# Mutations in a nanobody designed against a TonB C-terminal domain

The binder covers an exposed β-strand of its target, the loop leading into that strand, and one face of a neighbouring helix. This surface mixes backbone hydrogen-bonding groups and hydrophobic side chains with acidic and basic residues. The target is a TonB C-terminal domain-containing protein from Gammaproteobacteria, and the binder is a nanobody (VHH).

Target sequence: MLERTQRPRRKFISASTKEYKYASYMDAWRRKVERVGNLNYPKEAKRLNLSGSLRLDVALNKDGTINEITLRKSSGEKLLDDAAIKIVELAAPFSPFPENIENQVDVLHILRTWQFINNRSFR

Starting nanobody sequence: EVQLVESGGGLVQPGGSLRLSCVGSGRTRIFPIMGWYRQAPGQEPEFLARITLIGKANYADSVKGRFTISRDLAKSTVYLQMDYLKPEDTAVYYCNARGSGGDRDAWGQGTQVTVSS

All structures are computed, and the effect of each mutation is inferred from those models, not measured. Numbering is sequential along each chain and follows no antibody scheme.

Initially, the binder's CDR1 loop runs along target residues Asn67 to Leu71, CDR2 rests on Glu89 of the helix, and CDR3 reaches Asn61, Asn67 and Arg10. Framework residues 72 to 74 also meet the helix. Each candidate is made from, and compared with, the best design so far, called the parent sequence.

## CDR1 and CDR3 at the target strand

The first candidate changes CDR1 isoleucine 30 to arginine. The isoleucine pairs its backbone with target Ile69 and packs against Ile69 and Ile85. The mutation yields a far looser predicted binder, with no reliable placement on the target. A long, charged side chain is probably ill suited to this hydrophobic spot.

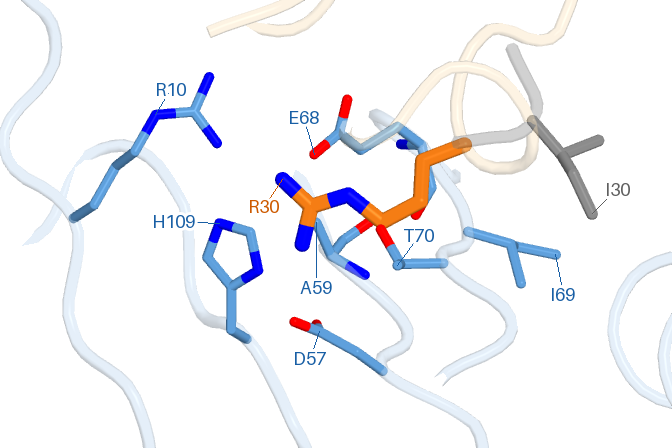
Isoleucine 30 to arginine, overlaid on the parent pose near target Glu68, Ile69 and Thr70, with the old side chain gray, the new one orange and target residues blue. Here and below, any dashes link polar atoms that lie close in one sampled model; the text follows the consensus of the predictions, so the two can differ.

In CDR3, serine 100 is changed to glutamate. The serine hydrogen-bonds to target Asn61 and, through its backbone, to Asn67. According to the prediction, the binder becomes much worse at holding the target, and its position is uncertain. Glutamate may be too large here, and it could bring negative charge near target Glu68.

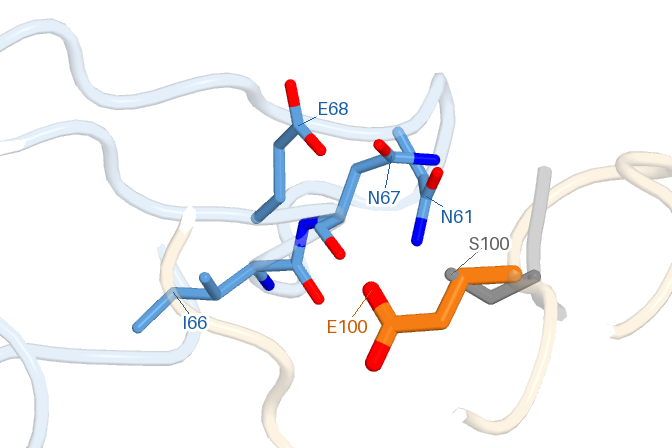
Serine 100 to glutamate, overlaid on the parent pose near target Asn61, Asn67 and Glu68.

Another candidate combines arginine 29 to isoleucine with phenylalanine 31 to tyrosine. Both original CDR1 residues engage target Glu68, the arginine by a salt bridge and the phenylalanine by packing. Next to the parent sequence, this variant is predicted to bind far worse. No dependable complex emerges. Losing the salt bridge is a plausible cause, but the two mutations cannot be separated.

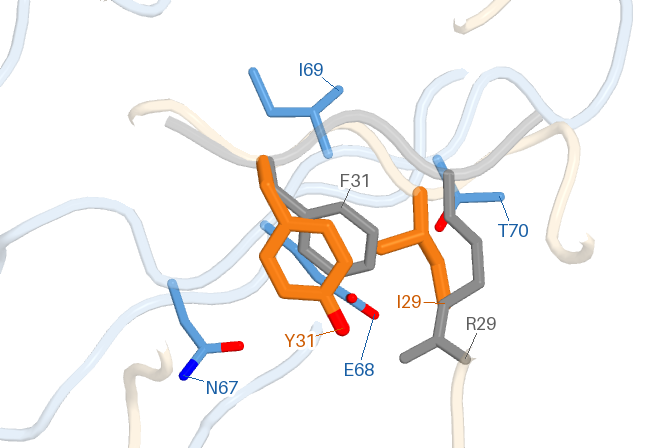
Arginine 29 to isoleucine and phenylalanine 31 to tyrosine, overlaid on the parent pose beside target Asn67 to Thr70.

Phenylalanine 31 to serine is paired with asparagine 58 to glutamate. The first removes the ring lying on target Glu68, while the second alters a CDR2 residue with no steady target contact. Predicted binding moves sharply downward, and the binder finds no settled position. The pair alone does not show which mutation is responsible.

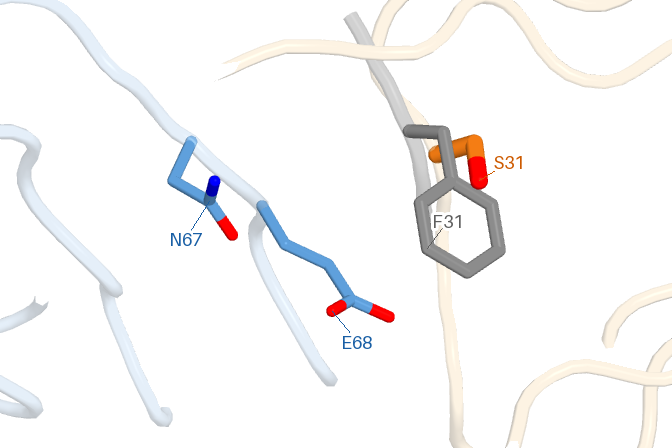
Phenylalanine 31 to serine, with target Asn67 and Glu68.

Phenylalanine 31 to serine is then made alone, again taking the ring away from Glu68. It greatly weakens predicted affinity and leaves the binding mode unresolved. This mutation therefore suffices for a large loss without the change at position 58. Serine is probably too short to lie against the glutamate.

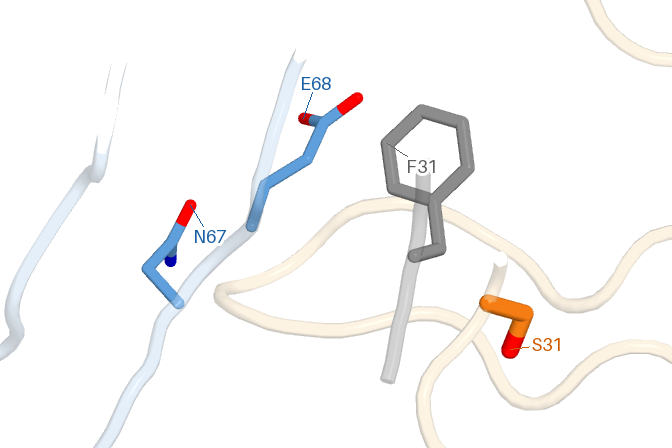
The single mutation phenylalanine 31 to serine, beside target Asn67 and Glu68.

## The helix face and the adjacent strand

In CDR2, isoleucine 54, which packs against target Glu89, is changed to leucine. The variant is expected to bind better, and it becomes the parent sequence. Leu54 keeps the contact with Glu89 and adds Lys86 and Leu90. Leucine branches farther from the backbone, which likely lets it reach the target leucine and the hydrocarbon stems of the two charged residues.

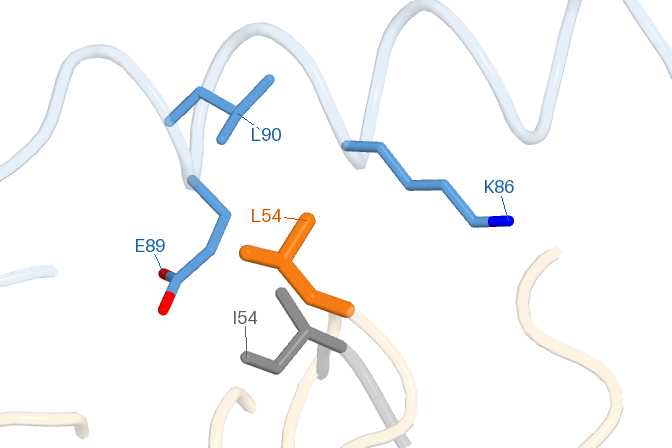
Isoleucine 54 to leucine, with target Lys86, Glu89 and Leu90.

The next candidate combines phenylalanine 31 to isoleucine with leucine 53 to threonine. The original binder residues rest on target Glu68 and Glu89, respectively. Together the mutations yield a much looser binder in the model, with no well-defined pose. Both side chains become smaller and may lose packing, although their separate costs are unknown.

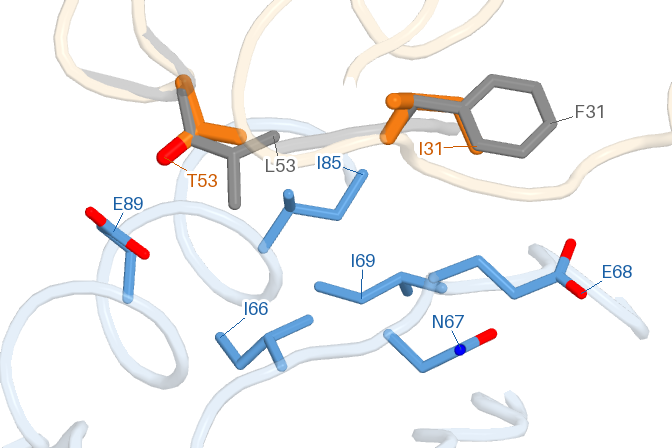
Phenylalanine 31 to isoleucine and leucine 53 to threonine, overlaid on the parent pose near target Glu68, Ile85 and Glu89.

Phenylalanine 31 to tyrosine is now combined with the reversion of leucine 54 to isoleucine. The phenylalanine lies on Glu68, and the leucine spans Lys86, Glu89 and Leu90. The prediction makes this binder far worse at holding the target. Tyr31 still packs on Glu68 and binder Ser100 gains a hydrogen bond to Asn67, but Ile54 reaches only Glu89. The reduced helix contact probably contributes, while the contacts reveal no clear cost for the tyrosine.

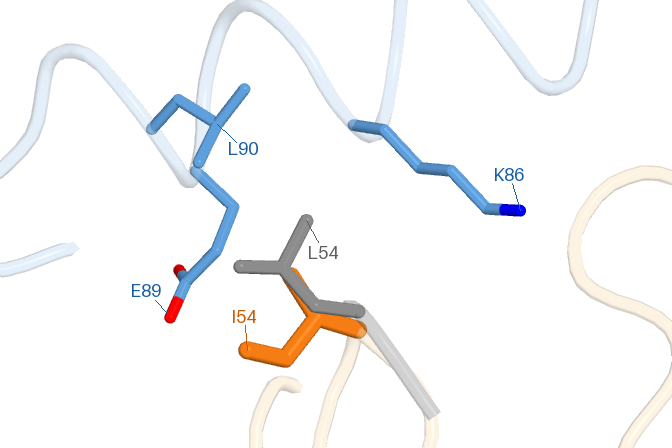
Leucine 54 to isoleucine, with target Lys86, Glu89 and Leu90.

## Around Ile66, Glu68 and Ile69

Binder isoleucine 30, which sits against target Ile69 and Ile85, is changed to methionine. Next to the parent sequence, the variant has far poorer predicted binding and cannot be placed with confidence. Hydrophobicity alone thus appears insufficient. Isoleucine's β-branched shape favors an extended backbone and may support the pairing with Ile69.

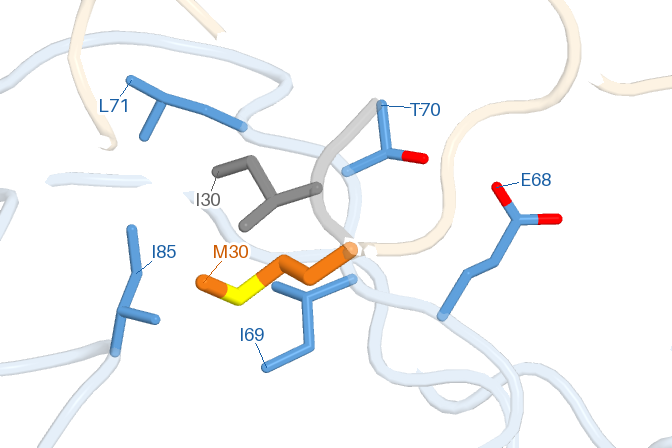
Isoleucine 30 to methionine, overlaid on the parent pose near target Ile69, Leu71 and Ile85.

Isoleucine 30 to leucine is tried with glycine 101 to glutamine. The isoleucine makes the same strand contacts, whereas the CDR3 glycine only grazes target Asn61, Thr65 and Ile66. Computed binding falls steeply, and the complex is poorly defined. Leucine lacks β-branching and glutamine adds bulk to the loop, so either could be responsible.

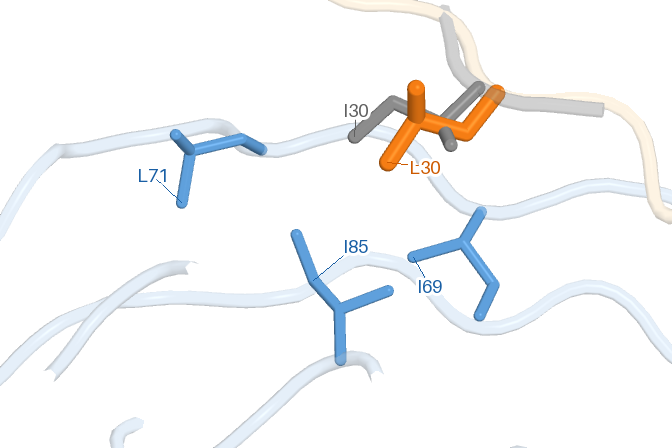
Isoleucine 30 to leucine, with target Ile69, Leu71 and Ile85.

Arginine 29 to tryptophan replaces the binder residue that forms the salt bridge with target Glu68. It weakens predicted affinity greatly, and no convincing pose remains. The indole cannot supply the positive charge, and its bulk may be hard to accommodate beside the strand.

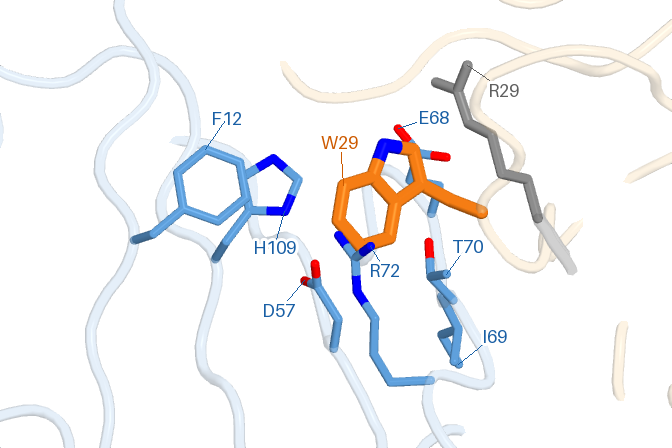
Arginine 29 to tryptophan, overlaid on the parent pose near target Glu68, Thr70 and Arg72.

Serine 100 is changed to proline. In the current parent sequence, the backbone of this serine hydrogen-bonds to the backbone of target Ile66. The variant is expected to bind far worse, and its orientation is uncertain. Proline has neither an amide hydrogen nor a hydroxyl, and it restricts the loop. Like the glutamate result, this suggests a need for a small hydrogen-bonding residue.

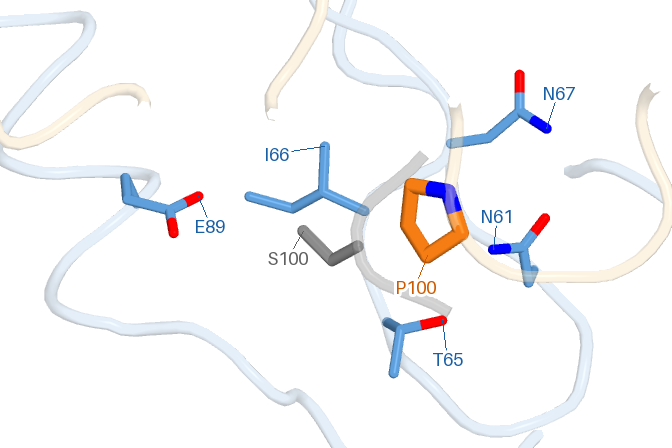
Serine 100 to proline, with target Asn61, Ile66 and Asn67.

Arginine 29 to alanine trims the partner of target Glu68 to a methyl group. This yields a looser predicted binder, although the loss is smaller than with tryptophan. Ala29 makes only glancing contact with Glu68, Ile69 and Thr70, and binder Thr28 loses its backbone hydrogen bond to Leu71. The comparison suggests that the salt bridge matters and that a bulky neutral replacement adds a further cost.

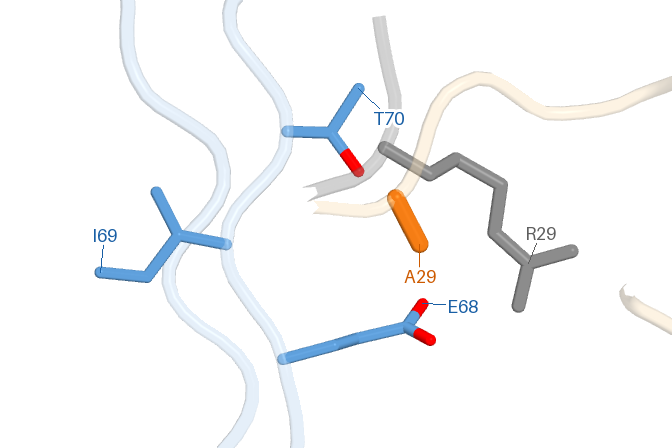
Arginine 29 to alanine, with target Glu68, Ile69 and Thr70.

Isoleucine 30 to methionine is next combined with serine 100 to glycine. The original residues pair their backbones with target Ile69 and Ile66, respectively. By prediction, the binder holds the target much less well, and it has no reliable pose. Methionine already causes a large loss alone, so little can be concluded about glycine.

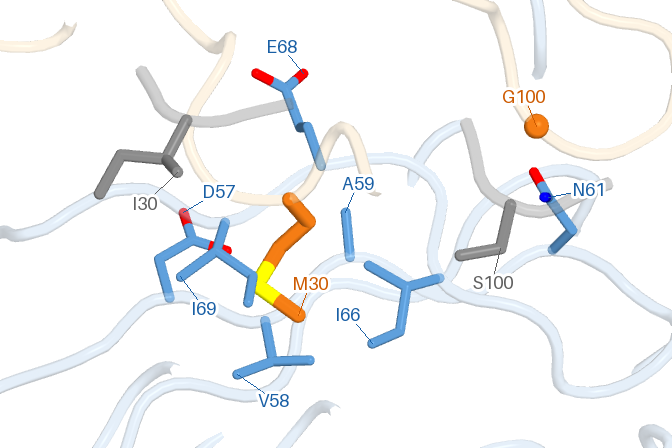
Isoleucine 30 to methionine and serine 100 to glycine, overlaid on the parent pose near target Asn61, Ile66 and Ile69.

## The CDR loops around Asn67

Proline 32 to serine accompanies leucine 54 to isoleucine. The CDR1 proline packs on target Ile66 and Asn67, and the leucine covers the helix. Relative to the parent sequence, modelled binding is far worse, with no clear docking arrangement. The reversion gives up a favorable residue, and serine may also loosen CDR1, but its share is not isolated.

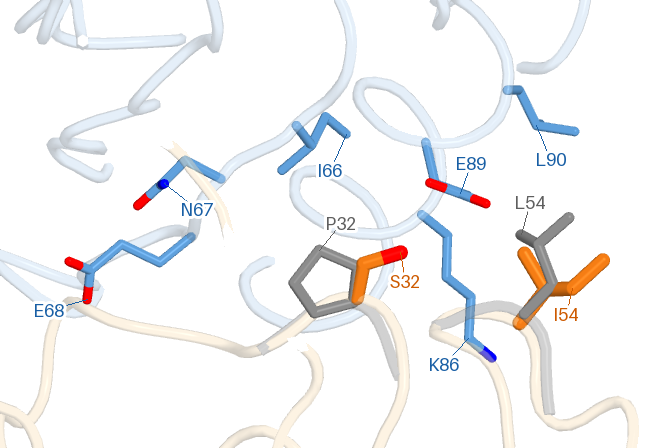
Proline 32 to serine and leucine 54 to isoleucine, overlaid on the parent pose near target Ile66, Asn67, Glu89 and Leu90.

Phenylalanine 31 to lysine is combined with aspartate 103 to histidine. The phenylalanine packs on target Glu68, and the CDR3 aspartate hydrogen-bonds to Asn61 and Asn67. Predicted binding moves upward, and both mutations are kept. Lys31 preserves the packing on Glu68 and adds a salt bridge, while His103 retains the bond to Asn61 and packs on target Arg4.

Elsewhere, binder Arg29 gains packing on Glu68, Ser100 hydrogen-bonds to the Ile66 backbone, and Asp72 no longer lies close to the like-charged target Asp82. The Thr28 bond to Leu71 and the Ile30 contact with Ile85 are lost. Lysine plausibly suits Glu68 by offering both length and opposite charge, but neither mutation can be credited alone.

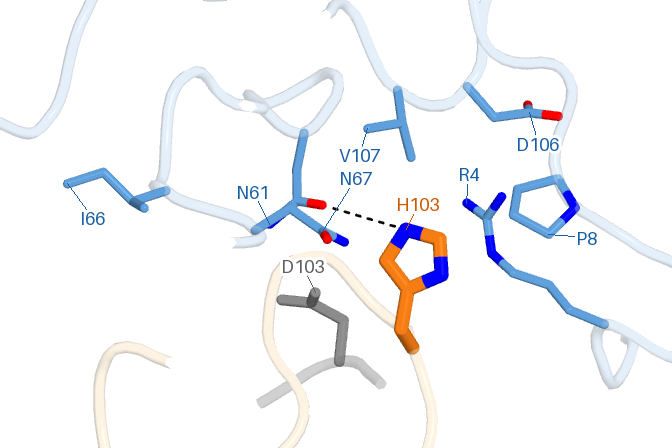
Aspartate 103 to histidine, with target Arg4, Asn61 and Asn67.

## The complex and the target's preferences

The best design carries isoleucine 54 to leucine, phenylalanine 31 to lysine and aspartate 103 to histidine. Its interface is modelled with confidence, and its predicted binding is far better than that of the starting nanobody.

Final nanobody sequence: EVQLVESGGGLVQPGGSLRLSCVGSGRTRIKPIMGWYRQAPGQEPEFLARITLLGKANYADSVKGRFTISRDLAKSTVYLQMDYLKPEDTAVYYCNARGSGGHRDAWGQGTQVTVSS

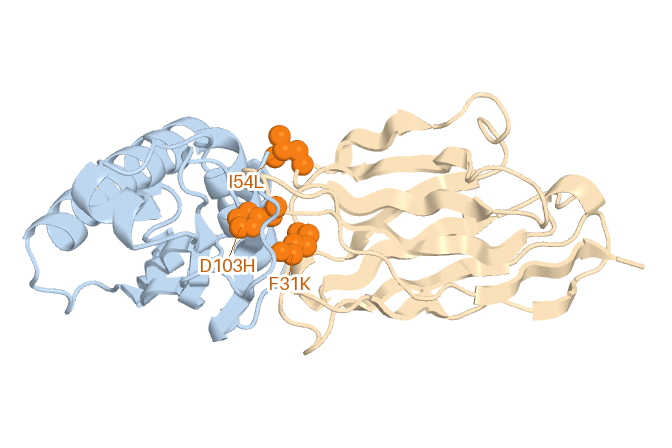
The final complex, with the target pale blue, the binder pale orange and side chains that differ from the start as orange spheres.

Along the strand, the predictions favor isoleucine at binder position 30, paired with target Ile69 and flanked by long, positive side chains at 29 and 31 that engage Glu68. On the helix, they favor leucine at 54, reaching Lys86, Glu89 and Leu90. In CDR3, they favor a small, polar serine at 100 near Asn61 and Ile66. Histidine at 103 and lysine at 31 are supported only as a pair.

Binder Pro32 and Leu53 provide further packing but are varied only alongside other mutations. The framework contacts of Asp72 with Lys78 and Leu73 with the helix, and the salt bridge from binder Arg104 to target Glu3, are untested.

The predictions disfavor removing the charge at 29, placing arginine or even hydrophobic methionine at 30, shortening 31 to serine, and putting glutamate or proline at 100.